The binder covers a mixed surface on a STAS/SEC14 domain-containing protein from Bacteroidota. Part of it is helix, offering hydrophobic side chains beside a threonine. Part is loop and an adjoining helix end, where a phenylalanine lies among charged residues. An 81-residue minibinder meets this surface with two helices. All structures here are computed, and every effect on binding is a prediction from the modelled interface, with nothing measured.

Target sequence: MNLYKNEFKNFDGMIYLNDEKVCIIYLKQKTTAYIAVEGFVDSATVRKLMMKTVELCSKMNVKSLLVDSSKLEVLRDEDVKWILQEVYPRFKLLPLKKIAYIKPGNTFGEISMKKLIPKNTSREFKQFSCIEEAEKWTYKSFNKINSSL

Starting binder: DDDDDDDEDKKELAKKLKEEGKQLFKNMRKEKREFLRIIREKLKKAGGPFREKIIKKVKKYLENYKDRKKEILKIMRDVLG

In silico complex, binder last:
């Protein structure tokens, strides 16, 4: 994925993964992981993306996850199944509080991603049509109203 | 009347998939044609190990194209019945 043609071109973030069709960016000041997927991605790359996301979220105690699937075309059913069986149990163990999904721009991708949307979760989860609204919701201040410092 | 909402939602979804699928396949064929055109030009200039590397990339592209088409068709089948 070409991050310099991306909306994150001027973003102050650490590139944790940058392959042709996938990326992971760690946004330290927001304690947020941004992941993106574009087009039709082979199984090895999808699985690497997901495992690297778990790794980052664990290592950096990530609080929020932005899943940008806006350019996703479709996922293999076998990869969806693998993610649900192998990745989601690991996600449950993370201190992750918010997950924002940016919906694919096409119906095939939307159907693929709906299979991955958690049905019952204690985390805040929301879907968006654009990254700007997803970021706004994700970065809402949890300010220390009671601390008045 | 009250139970027909699911059927109308499925019919609308099927219509979207059909239209988007047709356009997607058209775009995929155009992409493949351009990819193969570029590859043919590269193969005219390539020799030895570089030629083998190009051929390996073409095989991977074509297998991925086949899988891509298969997954799209599967989604259409699942919705259309």
């Amino acid at each position: 994925m070409n991050l310099y043609k991306n909306e994150f071109k001027n973003f102050d973030g650490m590139i944790y993964l940058n392959d042709e069709k996938v990326c992971i960016i760690y946004l330290k000041q927001k304690t947020t992981a941004y992941i993106a997927v574009e087009g039709f991605v082979d199984s090895a790359t999808v699985r690497k993306l997901m495992m690297k996301t778990v790794e980052l979220c664990s290592k950096m105690n990530v609080k929020s996850l932005l899943v940008d699937s806006s350019k996703l075309e479709v996922l293999r059913d076998e990869d969806v199944k693998w993610i649900l069986q192998e990745v989601y149990p690991r996600f449950k163990l993370l201190p992750l509080k918010k997950i924002a999904y940016i919906k694919p721009g096409n119906t095939f991708g939307e159907i693929s991603m709906k299979k991955l949307i958690p049905k019952n979760t204690s985390r805040e989860f929301k879907q968006f049509s654009c990254i700007e609204e997803a970021e706004k919701w994700t970065y809402k201040s949890f300010n220390k109203i009671n601390s008045s410092l | 009347d009250d139970d027909d909402d699911d059927d109308e939602d499925k019919k609308e979804l099927a219509k979207k998939l059909k239209e988007e699928g047709k356009q997607l396949f058209k775009n995929m064929r155009k992409e493949k044609r351009e990819f193969l055109r570029i590859i043919r030009e590269k193969l005219k200039k390539a020799g030895g190990p570089f030629r083998e590397k190009i051929i390996k990339k073409v095989k991977k592209y074509l297998e991925n194209y086949k899988d891509r088409k298969k997954e799209i068709l599967k989604i259409m089948r699942d919705v259309l019945g």

Substitutions are always in the binder. Each mutant is made from, and compared with, the best design so far, called the incumbent.

## E71→Q

In helix 2, E71 packs on the target's F40 and R76 and hydrogen-bonds to the backbone of target D77, close to that residue's negative charge. Predicted binding by E71→Q surpasses that of the starting design, and the mutant becomes the incumbent. Q71 lies against target V74, L75 and R76 and hydrogen-bonds to both backbone and side chain of D77. The amide probably helps by replacing charge repulsion with a hydrogen-bond donor of similar size.

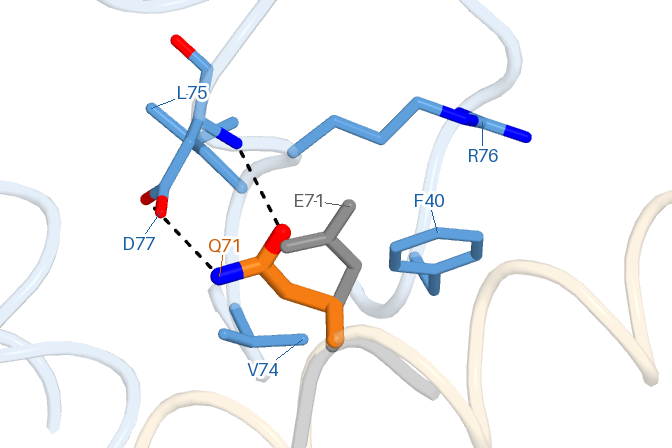
E71→Q beside target F40, V74, L75, R76 and D77, with the old side chain gray, the new one orange and target residues blue. The close-ups each come from a single predicted structure, whose polar contacts are dashed; a bond that most other predictions lack is treated as absent in the text.

## L17→V/N64→V

L17, in helix 1, rests on target T107, F108 and I111, while N64, in helix 2, packs on target F40 and hydrogen-bonds to R76. With L17→V/N64→V, computed binding rises, and both substitutions are carried forward. V17 retains only F108, V64 retains only F40, and binder K16 now reaches target T107. Valine may suit the aromatic F40 better than asparagine does, or the smaller V17 may let helix 1 settle, but neither can be credited separately.

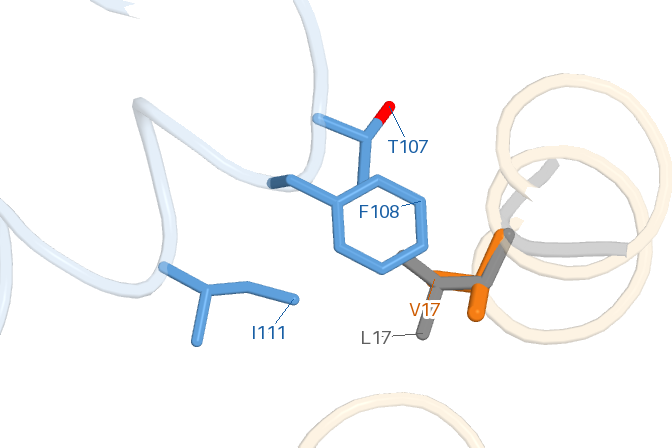
L17→V with target T107, F108 and I111.

## D67→L

In the incumbent, D67 of helix 2 packs on target F40 and R76. It would seem that D67→L leaves predicted affinity where it was, so the incumbent stays. Leucine touches R76 but not F40, suggesting that the acid here is dispensable.

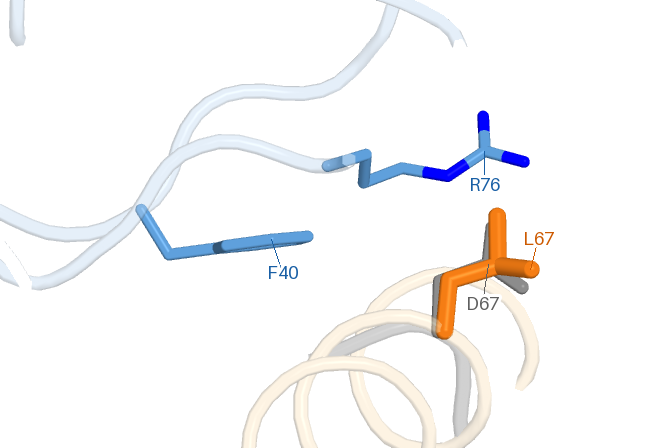
D67→L with target F40 and R76.

## K16→Y/G21→S

Within helix 1, K16 leans on target T107 and G21 only grazes target F108. For K16→Y/G21→S, modelled binding probably deteriorates, and the pair is dropped. Y16 still contacts T107, S21 packs on F108, and binder E20 gains target N106. These contacts do not explain the decline, although serine could be crowding the phenylalanine with a polar group.

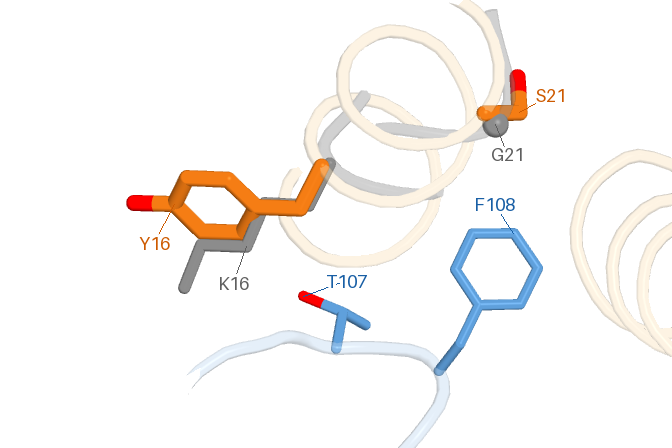
K16→Y/G21→S with target T107 and F108.

## K16→R

Here the lysine resting on target T107 is replaced alone. The K16→R mutant is expected to bind about as tightly as the incumbent and is not kept. Arginine hydrogen-bonds to T107, apparently an even exchange for the packing of lysine.

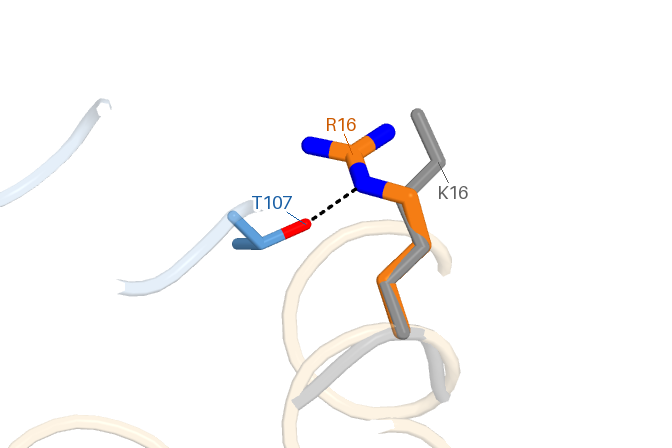
K16→R with target T107.

## L24→I

L24, in helix 1, packs on target E73 and F108. After L24→I the complex is predicted to hold much as before, and leucine remains. Isoleucine keeps both partners, and binder I72 picks up target V74. The site seems indifferent to where this hydrophobic side chain branches.

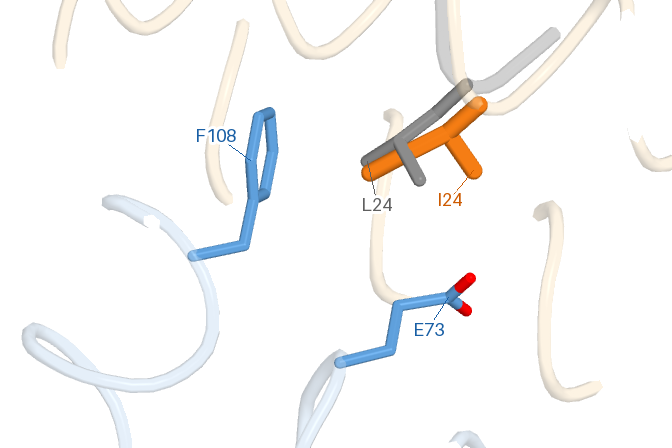
L24→I with target E73 and F108.

## I72→Y/K74→E

In helix 2, I72 packs on target F108, and K74 both packs on and forms a salt bridge with target D77. Predicted binding by I72→Y/K74→E trails that of the incumbent, which is retained. Y72 hydrogen-bonds to target E73 and contacts V74 and F108, but binder E74 now sets a negative charge near D77. Binder K16 and L24 also lose target T107 and E73, respectively. Charge reversal is a plausible cause, though the bulky tyrosine may contribute by displacing helix 1.

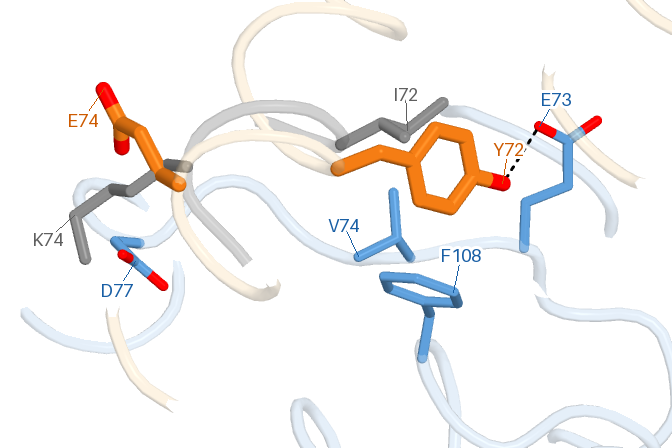
I72→Y/K74→E with target E73, V74, D77 and F108.

## Q71→R

Q71 lies along target V74 through D77, hydrogen-bonding to the backbone and side chain of D77. With Q71→R, computed binding falls, so glutamine stays. Arginine packs on the same stretch but bonds to the backbone of target L75 instead, and binder K74 loses its salt bridge to D77. Since glutamine outperforms both glutamate and arginine, a neutral amide of the right reach seems more useful here than either charge.

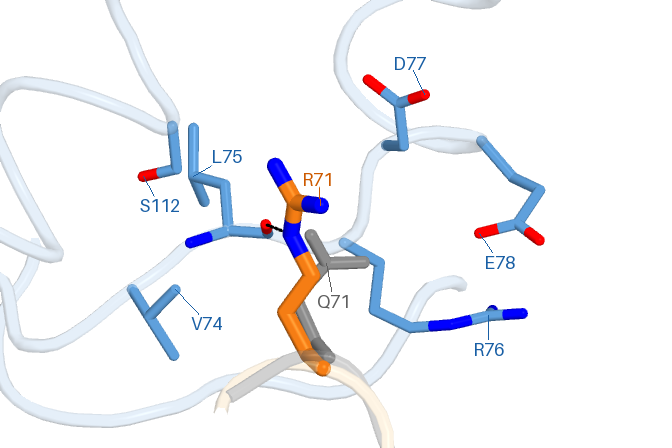
Q71→R with target V74, L75, R76, D77, E78 and S112.

## K18→R/L24→I

K18, in helix 1, has no consistent contact with the target, whereas L24 touches target E73 and F108. K18→R/L24→I appears to leave predicted affinity unchanged, and neither is adopted. R18 also stays clear of the target, and I24 keeps leucine's partners. Binder E20 and I72 gain target N106 and V74, respectively, without evident benefit.

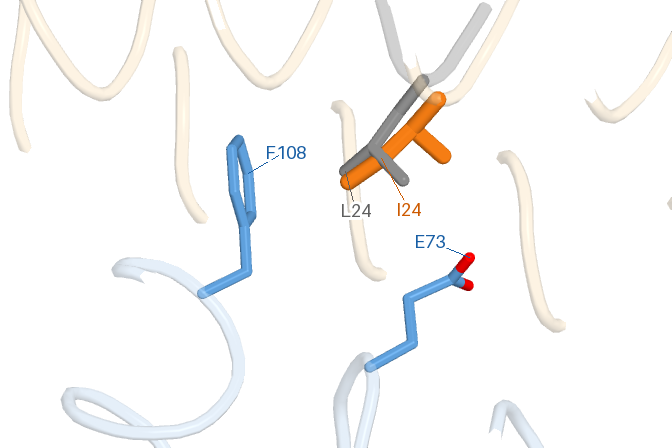
L24→I, from the K18→R/L24→I mutant, with target E73 and F108.

## D67→L/I75→V

In helix 2, D67 contacts target F40 and R76, and I75 packs on target F108 and I111. For D67→L/I75→V, modelled binding probably persists unchanged, and the incumbent stands. L67 again keeps only R76, while the shorter V75 holds F108 but no longer reaches I111. That contact with I111 may therefore contribute little.

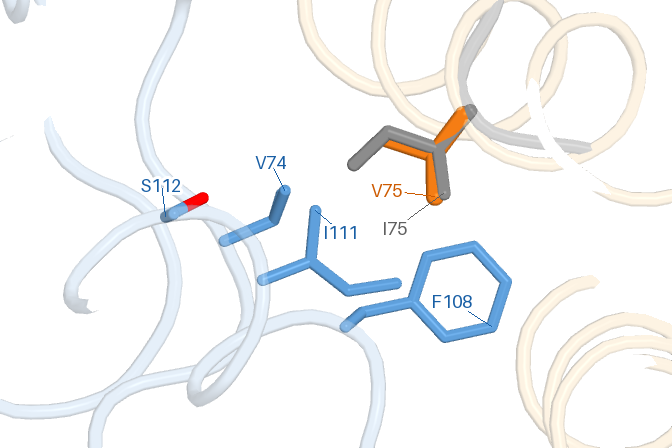
I75→V, from the D67→L/I75→V mutant, with target V74, F108, I111 and S112.

## K15→R/I75→V

K15, in helix 1, makes no lasting target contact, while I75 spans target F108 and I111. The K15→R/I75→V mutant is expected to bind about as tightly as the incumbent and is set aside. R15 finds no partner, and V75 again packs on F108 alone, which appears sufficient.

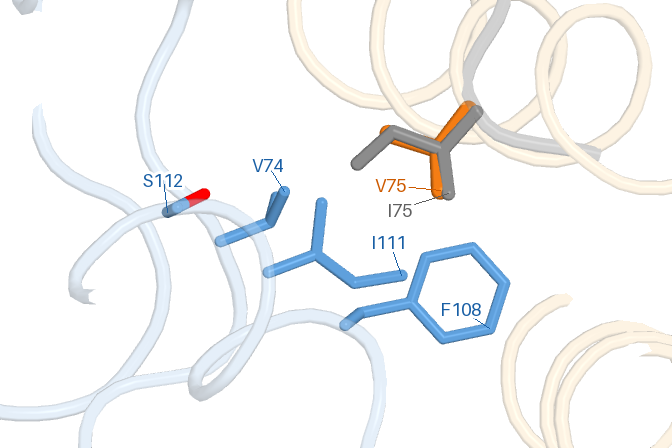
I75→V, from the K15→R/I75→V mutant, with target V74, F108, I111 and S112.

## L13→M/R68→Y

L13, in helix 1, just brushes target T107 and I111. R68, in helix 2, packs on target F40 and E73 and forms a salt bridge with the latter. With L13→M/R68→Y, the complex is predicted to weaken greatly, and the pair is discarded.

M13 remains marginal. Y68 packs on target F40, V74, L75 and R76 and hydrogen-bonds to the backbones of V41 and V74, but the bridge to E73 is gone. Binder K60 loses its bridge to target D42, and binder V64 and K16 lose their packing, although E20 and L24 find new neighbours. The tyrosine likely shifts the binder at the expense of its charge pairs, though it is not tested alone.

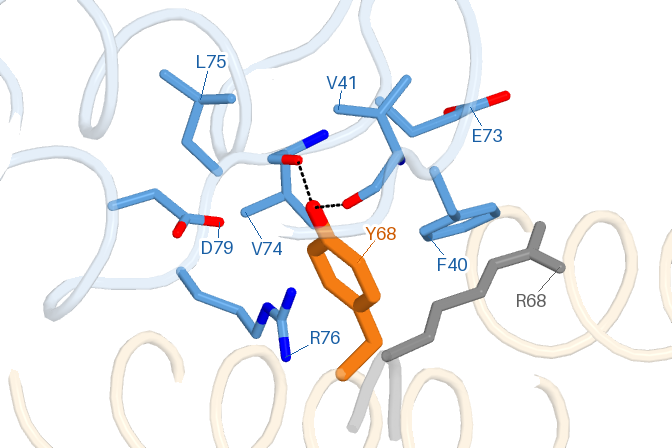
R68→Y with target F40, V41, E73, V74, L75, R76 and D79.

## K16→R/I75→V

K16 rests on target T107, and I75 on target F108 and I111. Predicted binding by K16→R/I75→V resembles that of the incumbent, which remains in place. R16 now hardly meets T107, binder V17 gains that contact, and V75 keeps F108. The hydrogen bond seen with K16→R alone thus seems incidental.

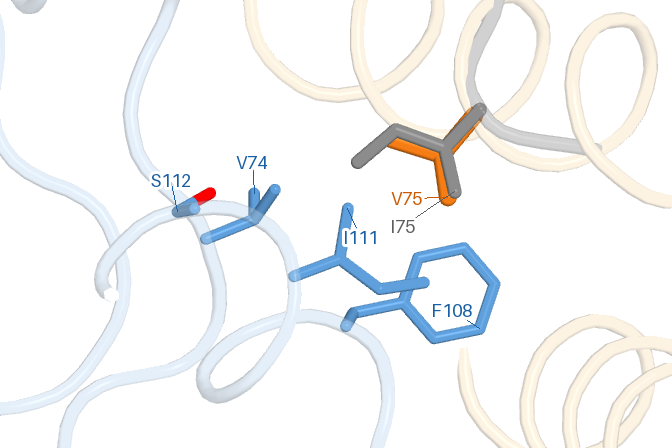
I75→V, from the K16→R/I75→V mutant, with target V74, F108, I111 and S112.

## K15→R

K15, which does not stably engage the target, is now changed on its own. With K15→R, computed binding is flat, and lysine is retained. Arginine likewise makes no steady contact, as expected for a conservative exchange outside the interface.

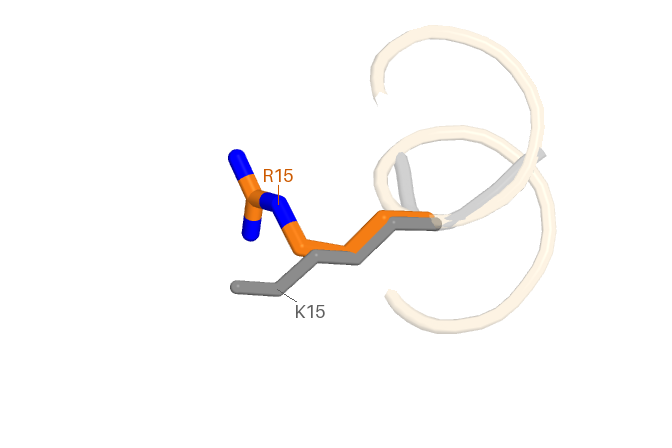
K15→R, with no target residue near enough to be drawn.

## V17→Q/E20→R

In helix 1, V17 packs on target F108. E20 packs on target T107 and F108 and hydrogen-bonds to the backbone and side chain of T107. It would seem that V17→Q/E20→R leaves predicted affinity far lower, and the mutant is rejected. The binder can no longer be placed reliably, so new contacts cannot be described. Arginine cannot accept hydrogen bonds as glutamate does, and glutamine brings a polar group to a hydrophobic contact; either or both could be responsible.

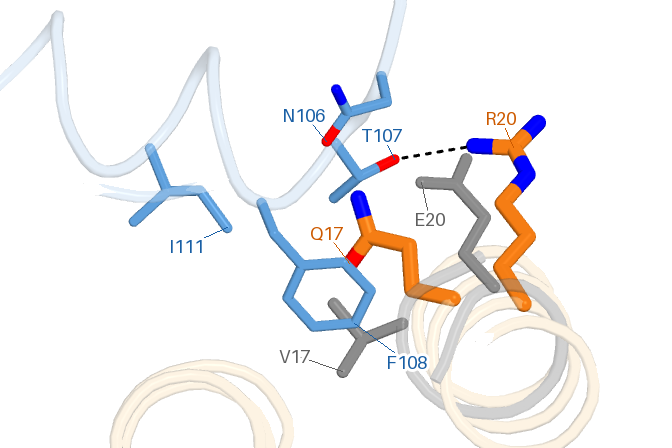
V17→Q/E20→R with target N106, T107, F108 and I111.

## K53→Q

K53 sits in helix 2 without a regular partner on the target. For K53→Q, modelled binding probably stays the same, and the incumbent is unchanged. Glutamine is equally detached, so the lost charge appears irrelevant to the interface.

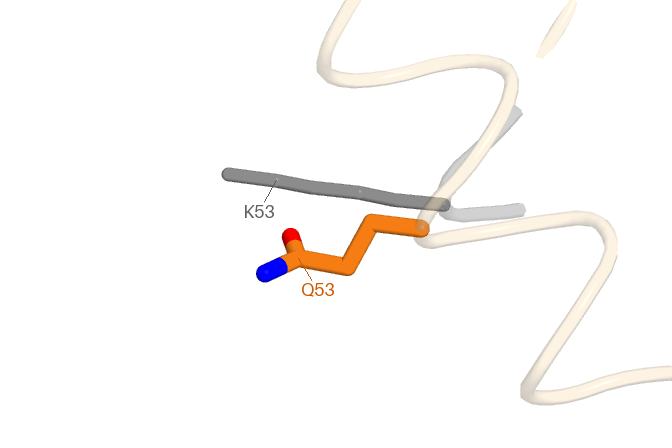
K53→Q, with no target residue near enough to be drawn.

## The resulting design

The best design overall is L17→V/N64→V/E71→Q. It is predicted to bind better than the starting design, with a confidently modelled interface.

Final binder: DDDDDDDEDKKELAKKVKEEGKQLFKNMRKEKREFLRIIREKLKKAGGPFREKIIKKVKKYLEVYKDRKKQILKIMRDVLG

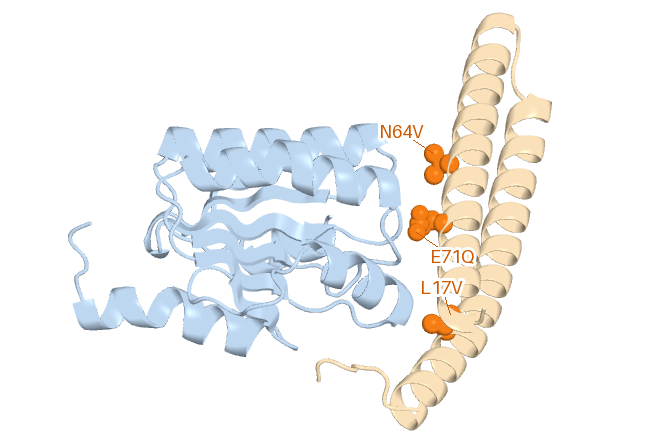
The whole final complex, with the target pale blue, the binder pale orange and side chains that differ from the start as orange spheres.

On the target's helical patch, the predictions favor aliphatic side chains around F108, supplied by binder V17, L24, I72, I75 and M76, together with a hydrogen-bond acceptor for target T107, supplied by binder E20. Isoleucine at binder position 24, valine at 75, arginine at 16 and leucine at 67 are tolerated without gain, as are the mild changes tried outside the interface.

Along the loop face, the predictions most clearly favor glutamine at binder position 71, where it hydrogen-bonds to target D77. The preferred design also sets binder V64 against target F40 and pairs binder K60, R68 and K74 with target D42, E73 and D77, respectively.

The predictions argue against glutamate or arginine at binder position 71. Less certainly, because these were tried only in pairs, they argue against an acid at 74, tyrosine at 16, 68 or 72, serine at 21, glutamine at 17 and arginine at 20. New contacts alone are a poor guide: this surface appears to favor a binder that preserves its salt bridges and its hydrogen bonds to target T107 and D77.